# Tuning a minibinder against a Bacteroidota kinase

The target was a kinase from Bacteroidota, or possibly one domain of it: MVILVMGLPGSGKSYFARQLAALTGAEYINSDKVRRVMLEAATYSDKEKWMVYDEMLRMAVVAAGRDVVLDATFYTQALRMAFTRALEETGRVAFIEVVADEALIRERLRRPRRDSDANFEVYKEMKELWEPLSEPHLVLRSTNENIDSLLDQAMEYIHSEIYEQGTDR

The starting design was a 71-residue minibinder: GFTKKEKDDLQIEMMTISHILYALILEFIKAVSSGGSSSSSSRKKMEKIIKKIIEVLEEKAKLIIKVLLKN

Folding the sequences together gives this model.
Amino acid sequence: MVILVMGLPGSGKSYFARQLAALTGAEYINSDKVRRVMLEAATYSDKEKWMVYDEMLRMAVVAAGRDVVLDATFYTQALRMAFTRALEETGRVAFIEVVADEALIRERLRRPRRDSDANFEVYKEMKELWEPLSEPHLVLRSTNENIDSLLDQAMEYIHSEIYEQGTDR
Amino acid sequence: GFTKKEKDDLQIEMMTISHILYALILEFIKAVSSGGSSSSSSRKKMEKIIKKIIEVLEEKAKLIIKVLLKN
């Protein structure tokens, strides 16, 4: 199964996605890490953005037959459809959106781990570009204290996606 | 011409089609390589993959025509 974990900067998406991958034994593919490996000196152009999603999709295709967690914003309908179309023949694709209160996001983005160049201005830009999901999906609301609850909900959802869509009659 | 959004959407669509094609080619190679004993079910699977590849190539051609018709 391939799980697309999506959300705006500061939502807690990557912490959740990494924990989910560890819990399920899935391969974890993160857009920020892919960018660092592919791009010696990032210019953050639109071309670089598409190169990162291209490589993530290639990696997911190569991993066909294994469980995969993909961690990126996936902020447009076109991106989500691209991954669905390309991966649908290799297995099930499920969507999980991670959200958080804007006040919590602002606080998280105030103190960068250096590894986070994202600030609240980047969050606002991405929020303006964000297209609502139209496909069936799980929405998880991240707080600083609820990771175990989020993982429980995700595991129930994933099991439902595996068995209920495959049910006859 | 194209607006910035239209250019971005076209970029995504072109990249998507290329990856679908790549995925199908890898699936075909795996079917040929790991299907050690040839069988009619294995041959039919390979034929199905080839038909999908042709459909994806047709989709790519339509996208190219759409770009050429833009003035």
């Amino acid at each position: 199964m391939v799980i697309l974990v999506m959300g705006l900067p500061g939502s807690g998406k990557s912490y959740f996605a990494r924990q989910l991958a560890a819990l399920t034994g899935a391969e974890y593919i993160n857009s920020d890490k892919v960018r660092r490996v592919m791009l010696e000196a990032a210019t953050y152009s639109d071309k670089e953005k598409w190169m990162v999603y291209d490589e993530m999709l290639r990696m997911a295709v190569v991993a066909a037959g294994r469980d995969v967690v993909l961690d990126a914003t996936f902020y447009t309908q076109a991106l989500r459809m691209a991954f669905t179309r390309a991966l649908e023949e290799t297995g099930r694709v499920a969507f999980i959106e991670v959200v958080a209160d804007e006040a919590l996001i602002r606080e998280r983005l105030r103190r960068p781990r250096r590894d986070s160049d994202a600030n609240f201005e980047v969050y606002k830009e991405m929020k303006e570009l964000w297209e609502p999901l139209s496909e069936p999906h799980l929405v998880l609301r991240s707080t600083n204290e609820n990771i175990d609850s989020l993982l429980d909900q995700a595991m129930e959802y994933i099991h439902s996606e595996i068995y209920e869509q495959g049910t006859d009659r | 011409g194209f607006t910035k959004k239209e250019k971005d959407d076209l970029q995504i669509e072109m990249m998507t089609i290329s990856h679908i094609l790549y995925a199908l080619i890898l699936e075909f190679i795996k079917a040929v390589s790991s299907g050690g004993s040839s069988s009619s079910s294995s041959r039919k699977k390979m034929e199905k993959i080839i038909k999908k590849i042709i459909e994806v190539l047709e989709e790519k051609a339509k996208l190219i025509i759409k770009v050429l018709l833009k003035n």

The site lay mostly on target helices. It mixed hydrophobic residues (Trp50, Leu57, Val61, Val62, Leu79) and small alanines (Ala78, Ala82, Ala86) with charged side chains (Asp54, Arg58, Arg85, Glu89 and, in a loop, Glu131).

All structures and outcomes here are computed predictions, plausible but untested by experiment. At each step, a script made substitutions in the best binder so far, called the current lead.

## Step 1: Glu59→Phe

Glu59 sat in the binder's second helix, its contacts unknown because the starting design had no reliable placement on the target. With Glu59→Phe, predicted binding came out weaker. The variant could not be placed either, leaving no structural explanation, and it was dropped.

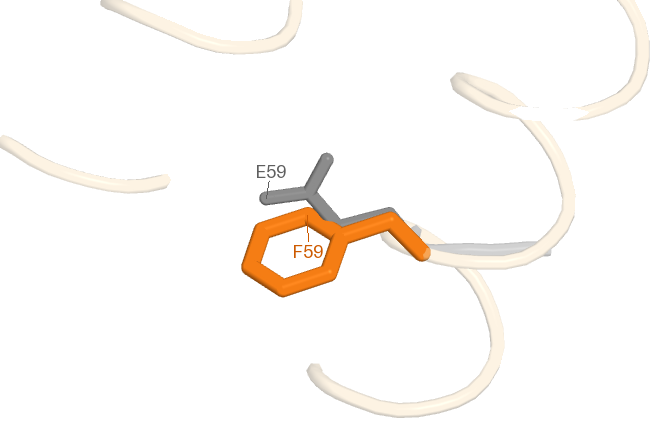
Glu59→Phe, with the old binder overlaid on the new pose, the old side chain gray and the new one orange; target residues, blue in these close-ups, are too distant to appear. These views use one predicted model apiece and draw its polar contacts as dashes; a bond that most other predictions lack is treated as absent in the text.

## Step 2: Asp8→Lys/Ile12→Trp

Both residues lay in the binder's first helix, again without known partners. The modelled effect of the pair was to weaken binding. The binder's position remained uncertain, so neither substitution could be blamed, and the starting design stayed.

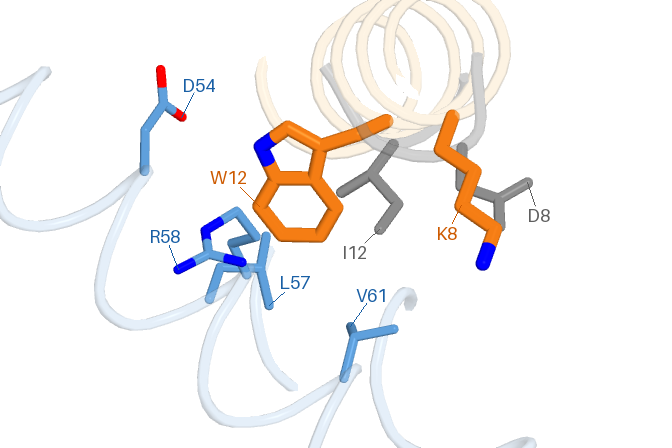
Asp8→Lys/Ile12→Trp near target Asp54, Leu57, Arg58 and Val61, with the old binder overlaid on the new pose.

## Step 3: Lys4→Leu

Binder Lys4, early in the first helix, also had no assignable contacts. For predicted binding, Lys4→Leu was beneficial, and the variant became the current lead. The binder now settled on the target, yet Leu4 made no lasting contact. The benefit may have been indirect, perhaps from removing a positive charge near the helix's amino end.

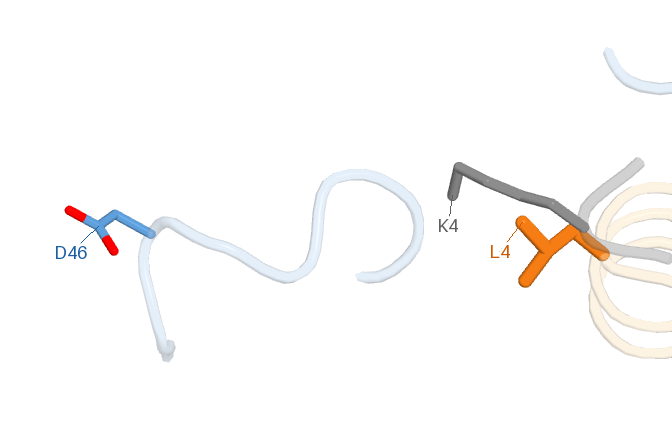
Lys4→Leu, shown with target Asp46.

## Step 4: Asp9→Ser/Met15→Ser

In the first helix, binder Asp9 grazed target Ala78 and Met15 rested against target Asp54. As a result of the two serines, predicted affinity decreased, and they were discarded. The complex lost its definition, possibly because serine offers little packing surface and supports helices poorly.

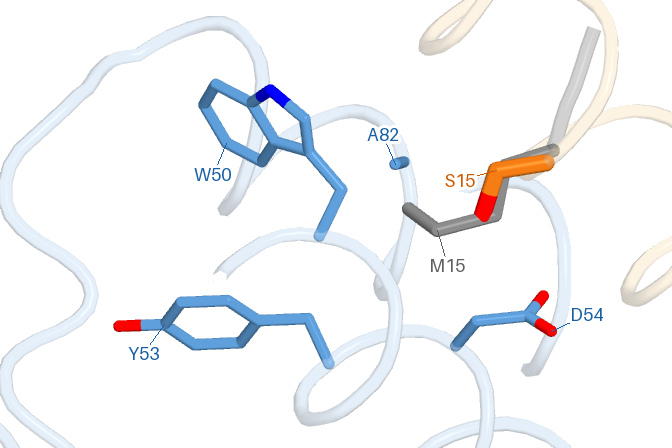
Met15→Ser near target Trp50, Tyr53, Asp54 and Ala82, with the variant overlaid on the earlier pose.

## Step 5: His19→Tyr/Ile20→Leu

Midway along the first helix, binder His19 nestled against target Asp54, Leu57 and Arg58, hydrogen bonding to the aspartate's side chain and backbone. Binder Ile20 leaned on target Arg85 and Ala86. Once both substitutions were in, expected affinity was far lower, and the current lead stood. No dependable pose remained to show whether one substitution or the combination was responsible.

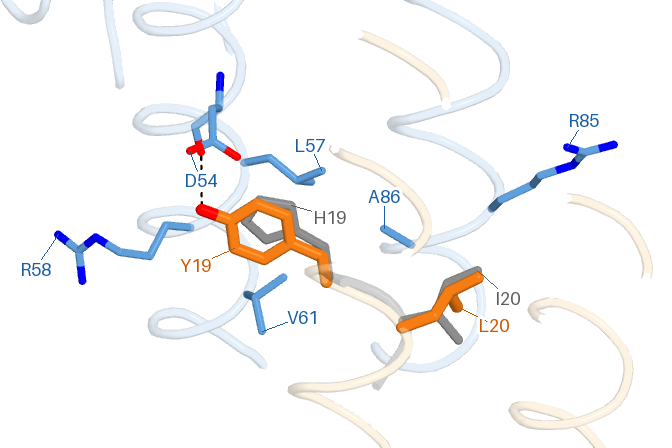
His19→Tyr/Ile20→Leu among target Asp54, Leu57, Arg58, Arg85 and Ala86.

## Step 6: Tyr22→Leu/Glu27→Lys

Further along that helix, binder Tyr22 covered target Val61 and Val62, while binder Glu27 had no steady partner. With this pair, predicted binding came out stronger, and both substitutions were carried forward.

Leu22 still met target Val61, and Lys27 formed a salt bridge with target Glu89. Binder His19 traded its hydrogen bond to the target's Asp54 side chain for one to the target's Arg58 backbone, and binder Asp8 left target Trp50. Turning a like charge into an opposite one near Glu89 plausibly helped, though it was never tested alone.

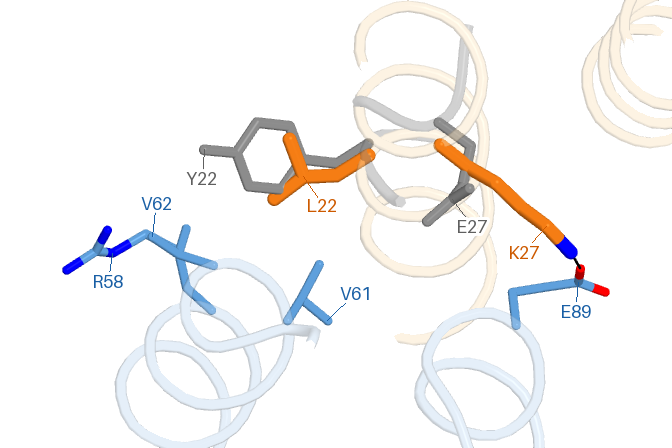
Tyr22→Leu/Glu27→Lys with target Arg58, Val61, Val62 and Glu89.

## Step 7: His19→Leu

Binder His19 now hydrogen bonded to the backbone of target Asp54 and Arg58, while pressing against both and Leu57. What leucine did to modelled binding was weaken it greatly, so histidine stayed. The variant had no clear placement. Leucine's side chain cannot hydrogen bond, which suggests that hydrophobic bulk alone was insufficient here.

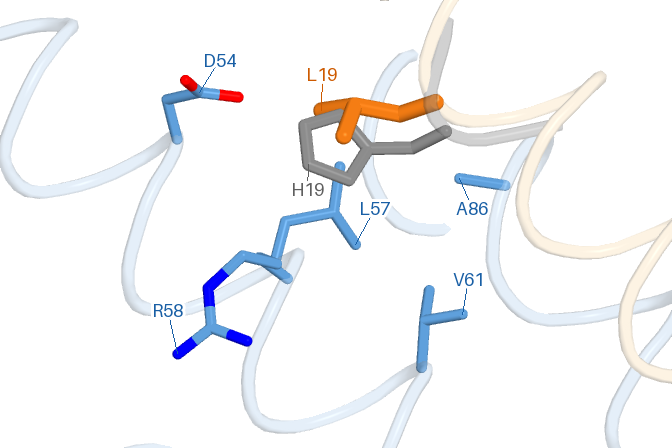
His19→Leu beside target Asp54, Leu57, Arg58, Val61 and Ala86.

## Step 8: Gln11→Asp/His19→Tyr/Leu26→Asn

Binder Gln11 lay against target Trp50 and hydrogen bonded to it, His19 held the target backbone, and Leu26 touched target Val62. For predicted binding, the trio was inconsequential, and it was not adopted.

Asp11 and Asn26 only brushed target Trp50 and Val61, respectively, while binder Asp8 returned to Trp50. Tyr19 hydrogen bonded to target Asp54 and contacted that residue, Leu57, Arg58 and Val61. Another polar ring could apparently stand in for histidine, at least in this combination.

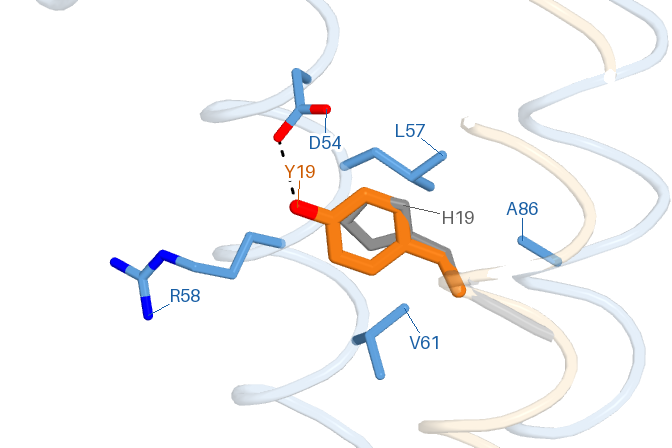
His19→Tyr beside target Asp54, Leu57, Arg58, Val61 and Ala86.

## Step 9: Met15→Asn/Leu24→Lys/Leu26→Phe

Binder Met15 contacted target Asp54 and Leu57, Leu24 met target Glu89, and Leu26 met target Val62. As a result of these substitutions, computed affinity fell sharply, and the variant was rejected. It could not be placed reliably. Altering hydrophobic residues along so much of the helix may have spoiled the fit, but their separate roles were unresolved.

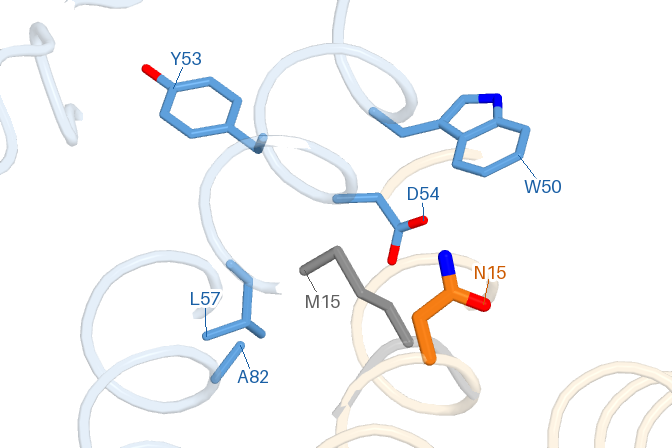
Met15→Asn with target Trp50, Tyr53, Asp54, Leu57 and Ala82.

## Step 10: Asp8→Glu/Ile17→Leu

Neither of these first-helix residues consistently touched the target in the current lead. Once both were replaced, predicted affinity was higher, and the variant took over. Glu8 found no steady partner and Leu17 merely skimmed target Arg85, so contacts explained little. Both new residues favor helices more than their predecessors, which may have steadied the binder.

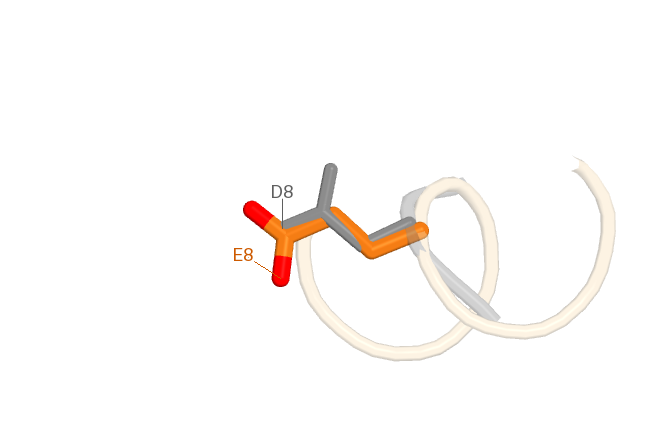
Asp8→Glu, with no target residue near enough to draw.

## Step 11: Gln11→Gly/Ile20→Leu/Glu58→Lys

Binder Gln11 rested on target Trp50 and Ile20 on target Arg85 and Ala86, while Glu58, in the second helix, had no regular contact. With all three replaced, predicted binding came out about equal to that of the current lead, which was retained.

Gly11 and Lys58 had no partners, and Leu20 lay against target Arg85, Glu88 and Glu89. Binder Glu59 replaced binder Glu13 in a salt bridge to Arg85, and binder Thr16 reached target Ala86, but binder Ala23 and Leu26 lost their packing. Gains and losses may have cancelled.

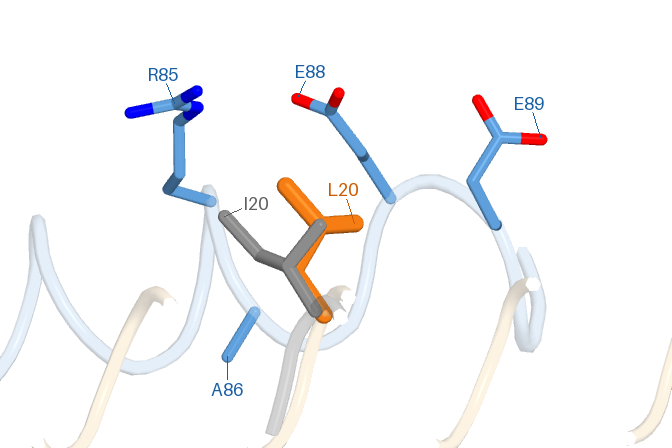
Ile20→Leu against target Arg85, Ala86, Glu88 and Glu89.

## Step 12: Leu26→Ala/Lys27→Arg

Binder Leu26 touched target Val62, and Lys27 lay along target Glu89 in a salt bridge. The pair's predicted effect was to weaken binding severely, and it was dropped. No trustworthy pose emerged. Since arginine is also positive, preserving charge was apparently not enough, although either substitution could have caused the loss.

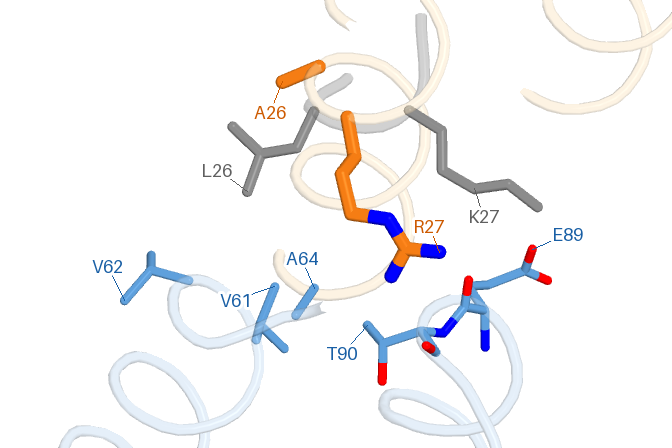
Leu26→Ala/Lys27→Arg near target Val61, Val62, Glu89 and Thr90, with the variant overlaid on the earlier pose.

## Step 13: Ala31→Ile

Binder Ala31, late in the first helix, made no stable target contact. For modelled binding, Ala31→Ile was inconsequential, and alanine stayed. Isoleucine found no partner either, probably because the position lay outside the interface.

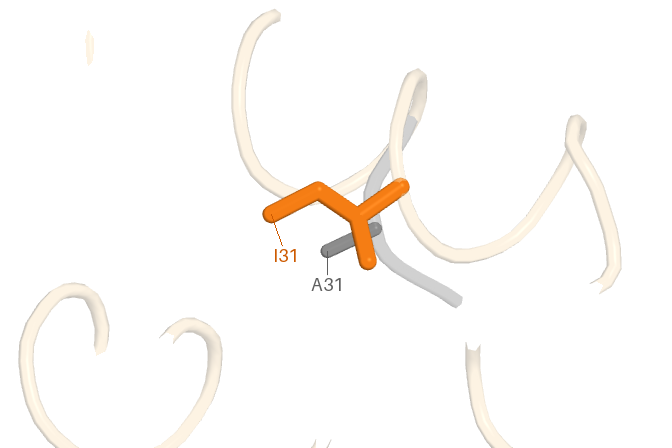
Ala31→Ile, with no target residue close enough to show.

## Step 14: Leu26→Ile

Binder Leu26 sat against target Val62. After the switch to isoleucine, predicted affinity held, and the current lead was unchanged. Ile26 touched both Val61 and Val62 on the target, suggesting that this hydrophobic patch accepted either isomer.

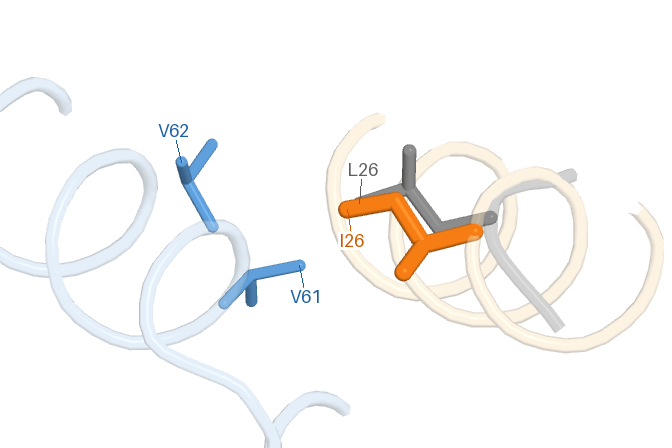
Leu26→Ile next to target Val61 and Val62.

## Step 15: Gln11→Met/Thr16→Phe

Binder Gln11 contacted target Trp50, while Thr16 fitted against target Ala82 and Arg85. Once these substitutions were in, expected affinity was much lower, and they were discarded. The binder no longer had a settled position. A phenyl ring may have been too bulky so near the target helix, though Met11 could also have contributed.

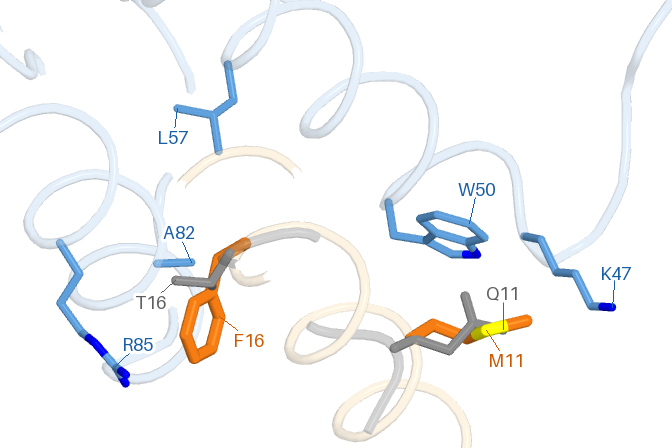
Gln11→Met/Thr16→Phe with target Lys47, Trp50, Leu57, Ala82 and Arg85.

## Step 16: Leu17→Gln/His19→Ile

Binder Leu17 grazed target Arg85, and His19 bonded to the backbone of target Asp54 and Arg58. With this pair, predicted binding came out far weaker than for the current lead, which stayed. The pose became uncertain. Losing histidine's hydrogen bonds was a likely cause, as in step 7, though Gln17 could not be ruled out.

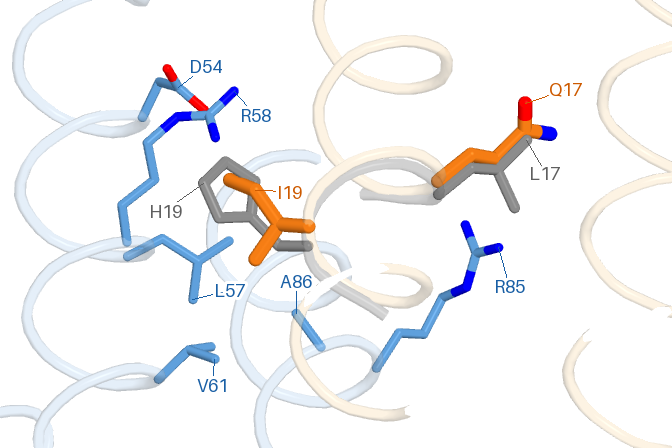
Leu17→Gln/His19→Ile among target Asp54, Leu57, Arg58 and Arg85.

## Step 17: Thr16→Gly/Ser33→Asn/Ser42→Gly

Binder Thr16 pressed on target Ala82 and Arg85. Ser33 and Ser42, in the binder's first and second helices, had no steady partners. The trio's modelled effect was to strengthen binding, making this the current lead.

Gly16 lightly touched target Ala82 and Ala86, while Asn33 and Gly42 remained unengaged. Binder Lys5 gained a salt bridge to target Glu131, and binder Asp9 and Ile12 settled onto target Ala78 and Leu79, respectively. Binder Glu13 lost its bridge to target Arg85, and binder Met15 left target Leu57. Removing threonine's side chain may have let the helix sit closer, but that change was not isolated.

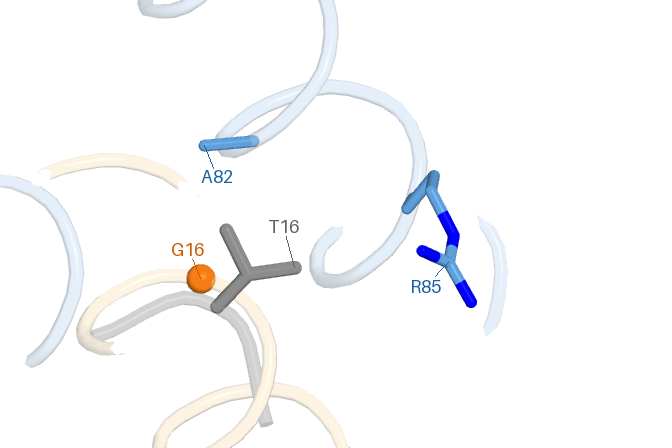
Thr16→Gly facing target Ala82 and Arg85.

## Step 18: Met15→His

Binder Met15 now rested only on target Asp54. For predicted binding, Met15→His was harmful, so methionine was kept. His15 touched target Trp50 as well as Asp54, but binder His19 swapped its bond to the target's Arg58 backbone for one to the Asp54 side chain. The rigid ring may have nudged its neighbor into a less favorable arrangement.

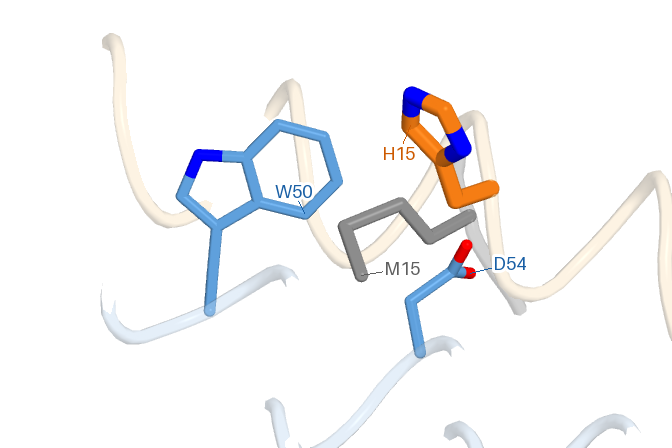
Met15→His beside target Trp50 and Asp54.

## Step 19: His19→Leu/Leu26→Ile

Binder His19 still bonded to the backbone of target Asp54 and Arg58, and Leu26 touched target Val62. As a result of the pair, predicted affinity dropped steeply, and the current lead stood.

Leu19 contacted target Leu57 and Arg58 without hydrogen bonds, while binder Ile26 and Ala23 met target Val61. In earlier leads, Leu26→Ile alone had been neutral and His19→Leu alone very damaging, so losing histidine was the probable cause.

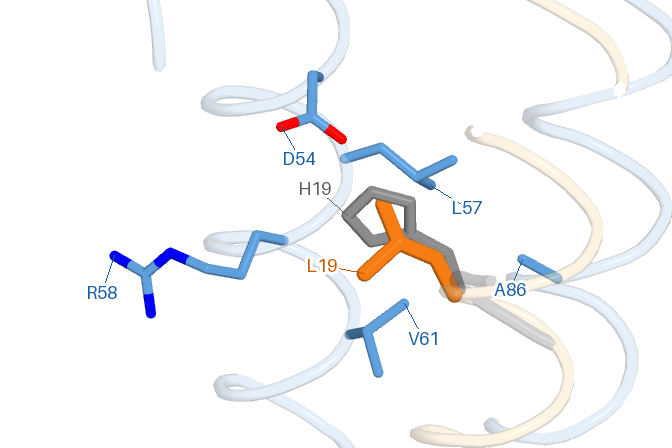
His19→Leu with target Asp54, Leu57, Arg58, Val61 and Ala86.

## What this target wants from a binder

The best design came from step 17 and was predicted to bind far better than the start, with a well-defined interface. It carried Lys4→Leu/Asp8→Glu/Thr16→Gly/Ile17→Leu/Tyr22→Leu/Glu27→Lys/Ser33→Asn/Ser42→Gly.

Its sequence was: GFTLKEKEDLQIEMMGLSHILLALILKFIKAVNSGGSSSSSGRKKMEKIIKKIIEVLEEKAKLIIKVLLKN

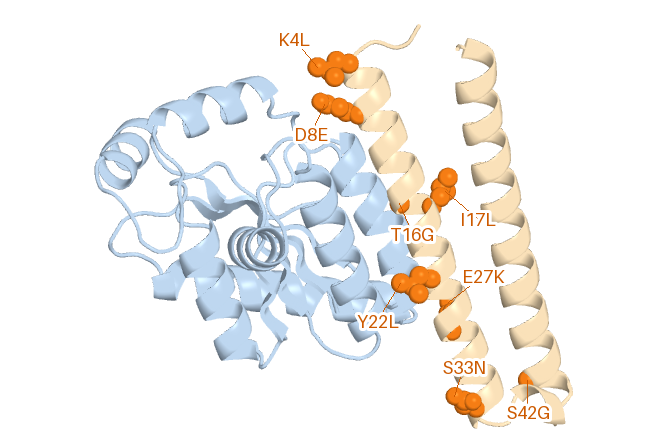
The final complex, with the target pale blue, the binder pale orange and side chains that differ from the start as orange spheres.

The predictions favored an interface carried by the binder's first helix, centered on a hydrogen-bonding ring at position 19. Histidine there reached the backbone of target Asp54 and Arg58, while tyrosine was tolerated in only one of two combinations.

Around it, they favored aliphatic side chains: binder Ile12 on target Ala78 and Leu79, Met15 on target Asp54, Ile20 on target Arg85 and Ala86, Leu22 on target Val61, Ala23 and Leu24 on target Glu89, and leucine or isoleucine at 26 by target Val62. Complementary charges completed the modelled interface, with binder Lys27 and Lys52 pairing with target Glu89, binder Lys5 with target Glu131, and binder Glu59 with target Arg85. Binder Leu4 helped without steady contact.

The predictions argued most clearly against a purely hydrophobic side chain at binder position 19, and also against histidine at 15. More tentatively, since these substitutions came in groups, they favored keeping position 16 small and avoiding short polar residues at 15.